Q: A phenylalanine on one of the target's strands touches both a strand and the helix of a 63-residue minibinder. The target is a DUF4402 domain-containing protein from unclassified Roseateles, possibly just one domain of it.

Target: MSPSSWPSTEARRRRIFRLAFPLFLLLAFSPSGGQSISSSINMSFGSFSAGGGGTISLTAGGARTKTGGVLLTSQGALPAAAQFTLSGTPSANVVISLPLDGTTQLDDGSGHFMALNSFVSSPGPVGTLSGGGTLMLSVGATLTVGNLQAPGSYSGFFTVTINYE

Starting binder: MKRIYAIYMLFLEEGSDGIWYGRFLGNRAIVVDDDDDDEEELEEEFERARREFREEMRRLLEQ

Predicted structure:
């Protein structure tokens, strides 16, 4: 049973749950009419060593770069920008709003943080659905990693807002 | 006009080797019509989504 599951379909809400890593988990969600969004790829900064601290940036195209003393490594998940498919009225315009700098952080629950800033999207800030009523949206961001970043597990939330015009 | 909120949870964990690894938990979508202005209901939907993500994260950390 999906505990705390989304309401079924009356609000067009869909649960996008953690997926084992098979390709077919790019599953279609409710095919109900109107506007919707489905996730294709989750954002990942890949693996890295904090080193002397710095930043790790993901472009909307999924390219990973760094500044400072962070060391990028190739262990575990590959870096990726978040990817979504928007659905709605063919050729409709959408306005994409990303988190403002200074509003998003990952925390370890013990008073230590990594900031997440410089969100970018492709397209953006305006996109147009195709003649088939879809649009691929990619989102990147920049993670700040501290010198001597306290070890542990860090998590946080961010929200991408899509307004259909 | 409709608005969609796509809520993401990002999760990073430092392994015993000193390397930070991302684990991602996916996202949730909340769809809101412009003529629906019930802020309390919207806040409850956000909180439910966050709670579900935190429960999933806790389960993953206990593996």
């Amino acid at each position: 049973m999906s505990p705390s599951s989304w309401p079924s379909t009356e609000a067009r809400r869909r649960r996008i749950f953690r997926l084992a890593f098979p390709l077919f988990l790019l599953l279609a969600f409710s095919p109900s009419g109107g506007q919707s969004i489905s996730s294709s790829i989750n954002m990942s900064f890949g693996s890295f060593s904090a080193g002397g601290g710095g930043t790790i940036s993901l472009t909307a195209g999924g390219a990973r770069t760094k500044t400072g003393g962070v060391l990028l490594t190739s262990q575990g998940a590959l870096p990726a920008a978040a990817q979504f498919t928007l659905s709605g009225t063919p050729s409709a315009n959408v306005v994409i709003s990303l988190p403002l700098d200074g509003t998003t952080q990952l925390d370890d629950g013990s008073g230590h943080f990594m900031a997440l800033n410089s969100f970018v999207s492709s397209p953006g800030p305006v996109g147009t659905l195709s003649g088939g009523g879809t649009l691929m949206l990619s989102v990147g961001a920049t993670l700040t990693v501290g010198n001597l970043q306290a070890p542990g597990s860090y998590s946080g939330f961010f929200t991408v807002t899509i307004n259909y015009e | 006009m409709k608005r969609i909120y796509a809520i993401y949870m990002l999760f990073l964990e430092e392994g015993s080797d000193g390397i930070w690894y991302g684990r991602f938990l996916g996202n949730r979508a909340i769809v809101v019509d412009d003529d629906d202005d019930d802020e309390e209901e919207l806040e409850e939907e956000f909180e439910r989504a966050r709670r579900e993500f935190r429960e999933e994260m806790r389960r993953l950390l206990e593996q």

How do they fit together?

A: The binder's first strand pairs with the target strand carrying that residue, Phe157, while its second lies along target Phe48. All structures and binding effects here are computed, not measured.

Q: What happens when binder arginine 50 goes to valine and glutamate 56 to serine?

A: Predicted binding is much weaker, so the starting binder remains the working design. Both sit in the helix. Val50 still touches target Phe157, perhaps covering it less well than the long arginine, while position 56 has no steady contact either way.

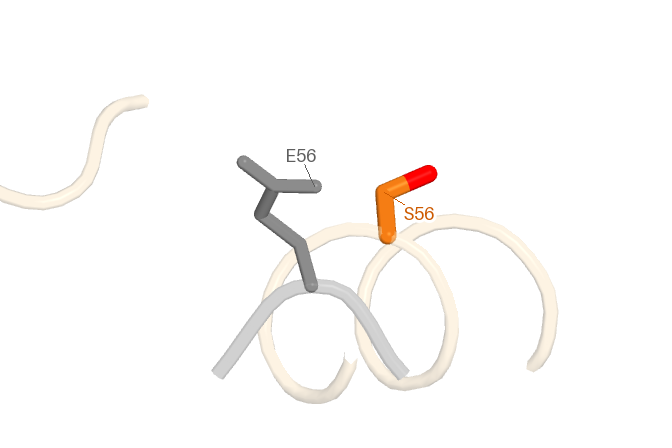
Glutamate 56 to serine, with no target residue close enough to draw; close-ups show old side chains gray, new ones orange and target residues blue. Throughout, dashed lines are the polar contacts of just the one model drawn; the description keeps to bonds found in a majority of the models.

Q: And tyrosine 8 to glutamine with phenylalanine 24 to asparagine?

A: The modelled interface improves, and this mutant becomes the working design. In the first strand, Tyr8 lies against target Ala82, Phe84 and Phe158. Gln8 keeps both phenylalanines and adds hydrogen bonds to target Ser39, Asn42 and the backbone of Ile41 and Met43, suggesting that an amide suits this partly polar spot. Loop residue 24 keeps target Asn42 but loses Ser44. Either replacement could be responsible.

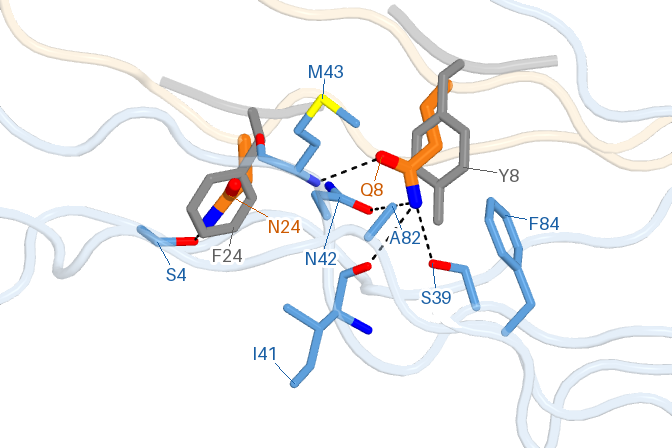
Tyrosine 8 to glutamine and phenylalanine 24 to asparagine, near target Ile41, Asn42, Met43 and Phe84.

Q: Leucine 10 to isoleucine?

A: Predicted binding is stronger, and Ile10 is carried forward. It keeps target Met43, Leu106 and Phe158 but gives up Phe45 and Leu116. Beta-branched side chains favor strands, which may outweigh the lost contacts.

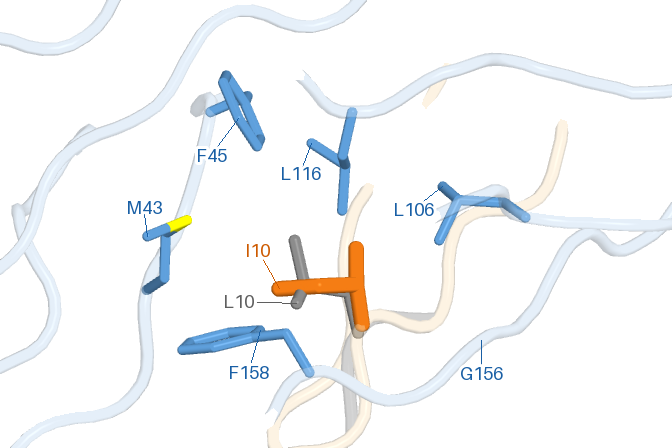
Leucine 10 to isoleucine, among target Met43, Leu106 and Phe158.

Q: Glutamine 8 to alanine, plus glutamate 41 to methionine?

A: This mutant underperforms in silico and is dropped. Ala8 cannot hydrogen-bond to the backbone of target Ile41 and Met43, retains only Phe158, and the pose shifts. Helix position 41 has no steady contact, so the missing amide is the likelier cause.

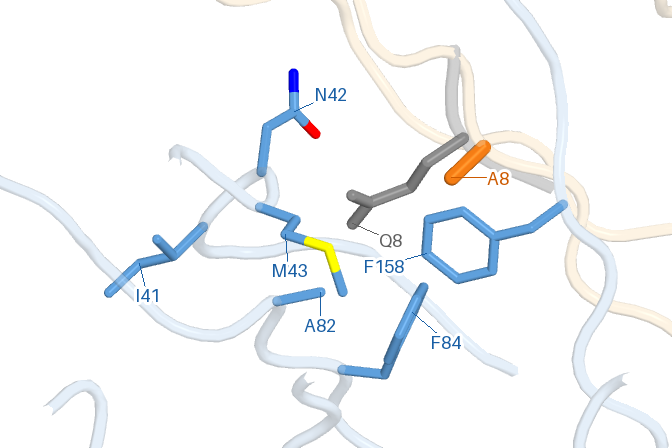
Glutamine 8 to alanine, near target Ile41, Met43 and Phe158.

Q: What about glycine 22 to leucine and valine 31 to leucine?

A: The predicted effect is negative, so neither stays. In the second strand, Leu22 reaches target Ser44, whereas glycine grazes Gly46. In the third, position 31 only brushes the target either way. Binder Gln8 loses target Ile41 and Phe84, so the added bulk may disturb neighboring contacts.

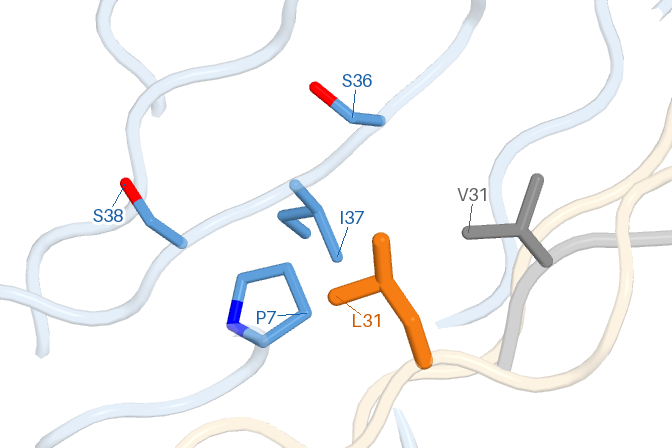
Valine 31 to leucine, near target Ser36 and Ile37.

Q: Glutamine 8 to threonine, by itself?

A: Predicted binding is weaker, and Gln8 stays. Threonine holds on to target Phe158 but loses the bonds to Ile41 and Met43. Though polar and suited to strands, it is probably too short to bridge the gap.

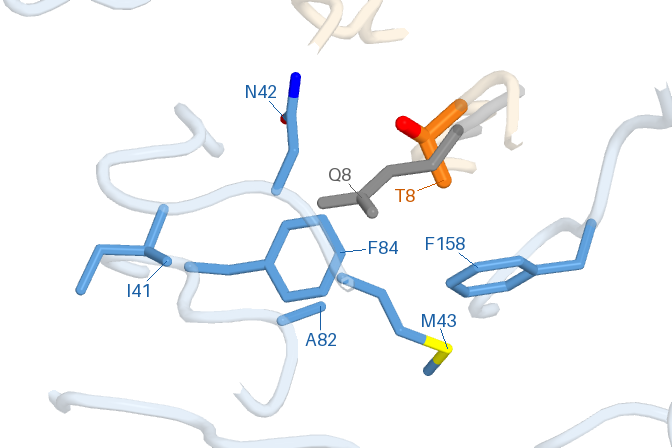
Glutamine 8 to threonine, near target Ile41, Met43 and Phe158.

Q: Methionine 9 and phenylalanine 11, both to alanine?

A: The modelled interface deteriorates, leaving the working design unchanged. These first-strand side chains rest on target Phe157 and Ser153, respectively. Ala9 hardly reaches Phe157, and Ala11 touches Ser155 instead, so less of the target strand is presumably covered.

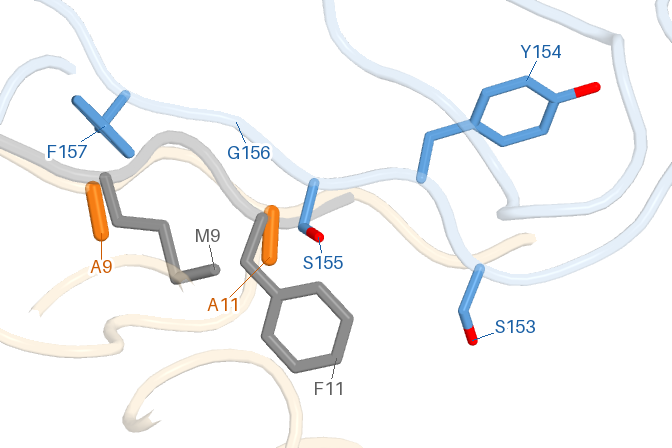
Methionine 9 and phenylalanine 11 to alanine, opposite target Ser153, Ser155 and Phe157.

Q: Aspartate 36 to glutamate with phenylalanine 53 to serine?

A: The mutant underperforms badly in silico and is discarded. Loop position 36 has no steady contact. Ser53 still meets target Phe157 from the helix, but a small hydroxyl is probably a poor substitute for an aromatic ring there.

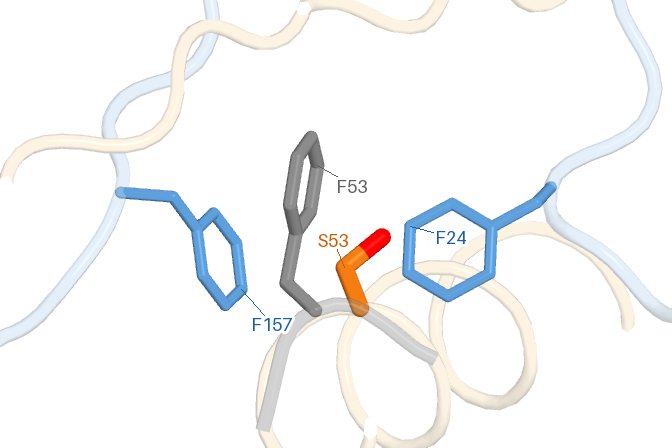
Phenylalanine 53 to serine, near target Phe24 and Phe157.

Q: Alanine 6 to isoleucine and glycine 22 to proline?

A: The predicted effect is positive, and both join the working design. Ile6 keeps alanine's contact with target Phe84 and backbone bond to Val160, and adds Ile37 and Ile162, plausibly filling hydrophobic space. Pro22 settles against target Gly46 and Ala77. Their contributions cannot be separated.

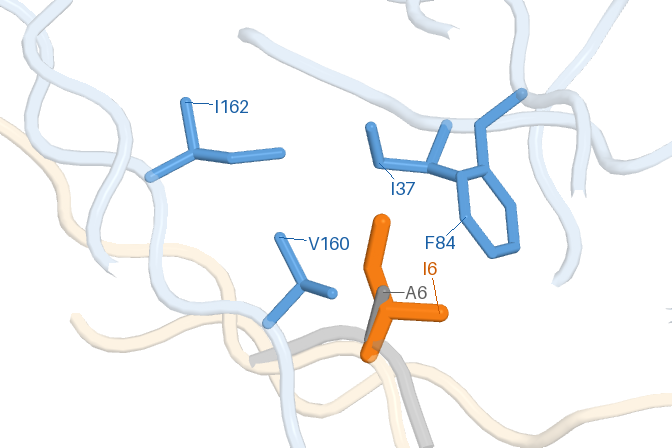
Alanine 6 to isoleucine, among target Ile37, Phe84, Val160 and Ile162.

Q: Glutamine 8 to tyrosine together with tryptophan 20 to isoleucine?

A: Predicted binding is far weaker, and neither is kept. In the second strand, Trp20 nestles among target Phe48, Met114, Gln149, Pro151 and Tyr154; isoleucine only skims that pocket and loses the backbone bond to Phe48. The pose shifts, with Tyr8 pairing to target Gly156 instead of Phe158, which suggests a slipped strand.

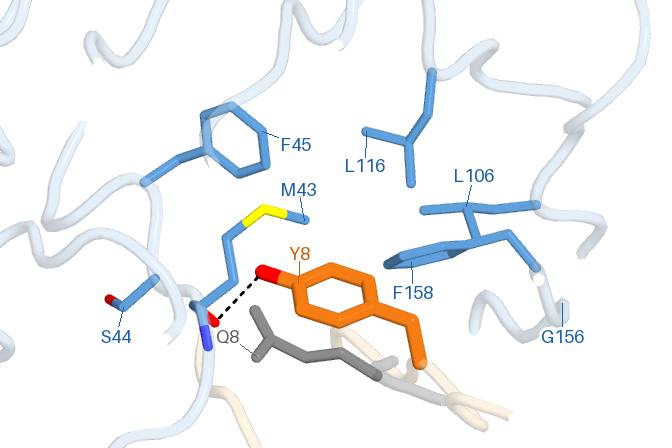
Glutamine 8 to tyrosine, near target Met43, Phe45, Leu106 and Gly156.

Q: Lysine 2 to histidine?

A: It underperforms in silico, so Lys2 remains. Histidine preserves the contact with target Gln35 and the backbone bond to Tyr164, and adds Ser32. These contacts do not explain the decline.

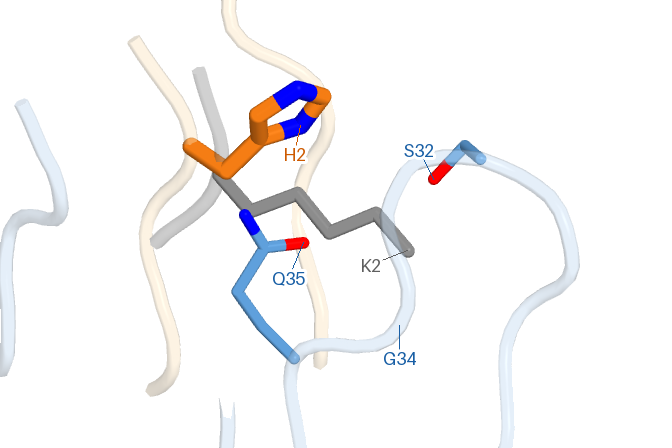
Lysine 2 to histidine, near target Ser32 and Gln35.

Q: Glutamate 44 to aspartate and arginine 48 to threonine?

A: Predicted binding is essentially unchanged, and the working design stands. Neither helix position makes steady contact with the target, before or after.

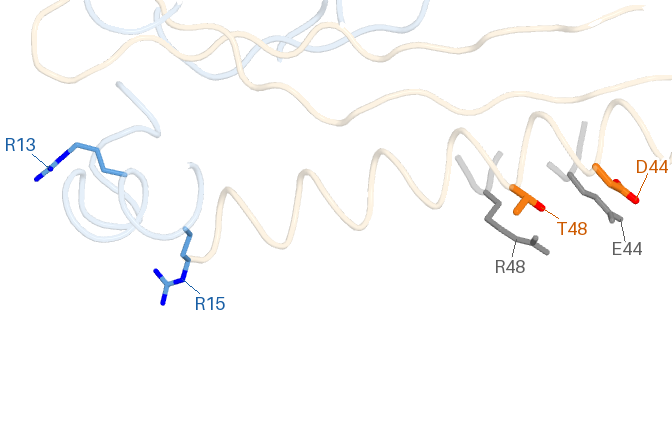
Glutamate 44 to aspartate and arginine 48 to threonine, with target Arg13 and Arg15.

Q: Phenylalanine 46 to tyrosine?

A: The predicted effect is negative, so Phe46 is retained. Both rings reach target Thr159 from the helix. The hydroxyl gains no bond to the target and may be costly to bury, but the contacts leave the cause open.

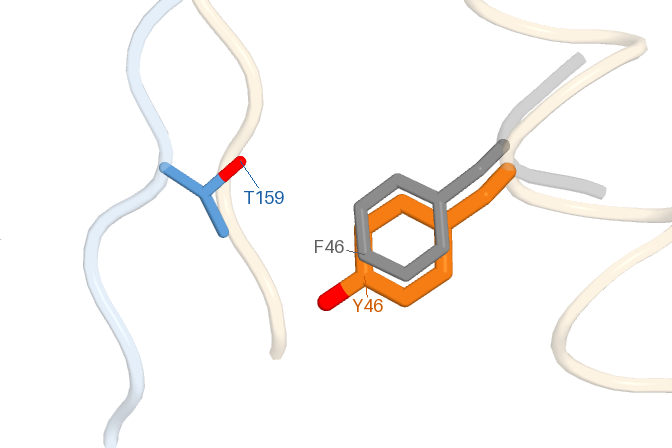
Phenylalanine 46 to tyrosine, beside target Thr159.

Q: Tyrosine 21 to glutamine with alanine 29 to glycine?

A: The modelled interface deteriorates, and the pair is set aside. Tyr21 lies against target Ser47 and Gln75, whereas Gln21 hydrogen-bonds to Ser47 and the Ala77 backbone. Gly29 gains a backbone bond to target Leu19. The new bonds may not repay a lost ring and a more flexible third strand.

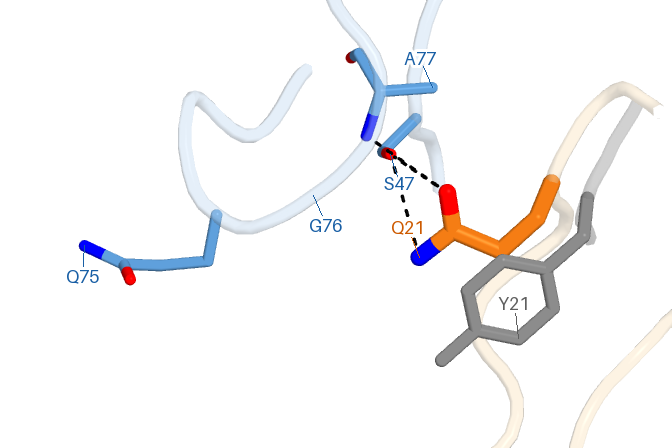
Tyrosine 21 to glutamine, near target Ser47, Gln75 and Ala77.

Q: Isoleucine 10 to tyrosine and tryptophan 20 to glycine?

A: Predicted binding is much weaker, and both are rejected. Gly20 keeps the backbone bond to target Phe48 but leaves the pocket empty. Tyr10 trades target Met43 and Phe158 for Ser44 and Phe45, and the pose shifts. Both the vacancy and the bulkier ring could contribute.

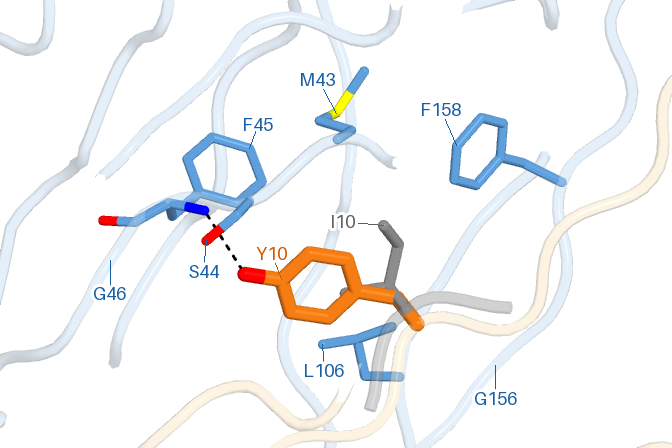
Isoleucine 10 to tyrosine, near target Ser44, Phe45 and Leu106.

Q: Tryptophan 20 to tyrosine and arginine 50 to tyrosine?

A: This mutant outperforms the working design in silico and takes its place. Tyr20 loses target Gln149 and Pro151 but keeps Phe48, Met114 and Tyr154, and adds a hydrogen bond to the Ala150 backbone. Tyr50 offers target Phe157 an aromatic partner. Either may supply the gain.

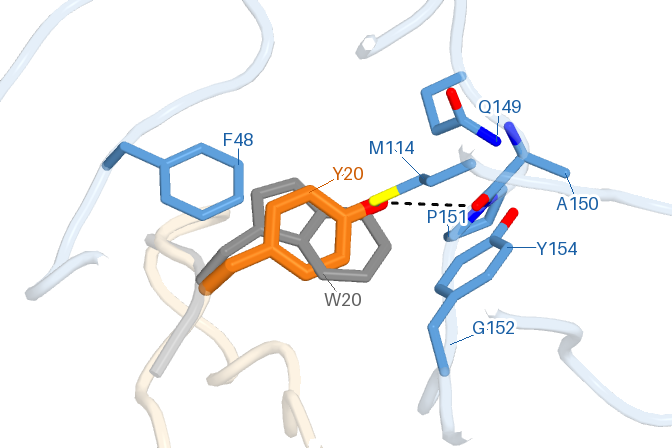
Tryptophan 20 to tyrosine, among target Phe48, Met114, Ala150 and Tyr154.

Q: Which design is best overall?

A: That one, with predicted binding far stronger than the starting binder's and a confidently modelled interface. It carries Ile6, Gln8, Ile10, Tyr20, Pro22, Asn24 and Tyr50.

Final binder: MKRIYIIQMIFLEEGSDGIYYPRNLGNRAIVVDDDDDDEEELEEEFERAYREFREEMRRLLEQ

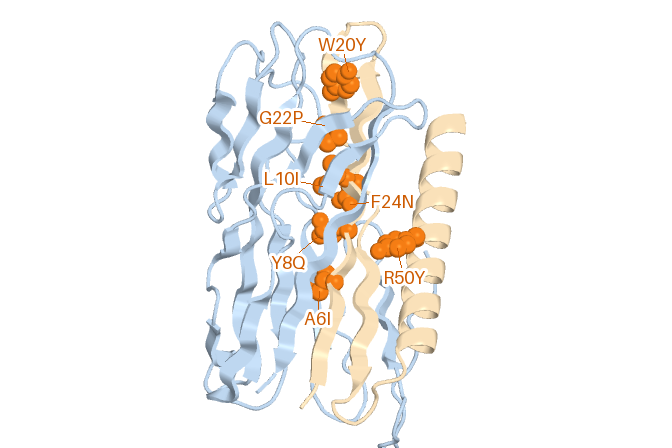
The final complex, target pale blue and binder pale orange, with side chains that differ from the start as orange spheres.

Q: What does this target want from a binder?

A: The predictions favor a strand paired along target Tyr154 to Tyr164, with isoleucines at binder positions 6 and 10 facing hydrophobic residues. Between them, position 8 suits glutamine, long enough to hydrogen-bond to the target backbone at Ile41 and Met43. Position 20 suits an aromatic ring beside target Phe48 and Tyr154, and large side chains at 9, 50 and 53 cover target Phe157. Preferences at 6, 9, 20, 50 and 53 are less certain, since they come from paired replacements.

The predictions argue against short side chains at 8, emptying the pocket at 20 and shrinking the residues around target Phe157. They also favor leaving binder Lys2 and Phe46 alone, since even modest replacements there weaken modelled binding.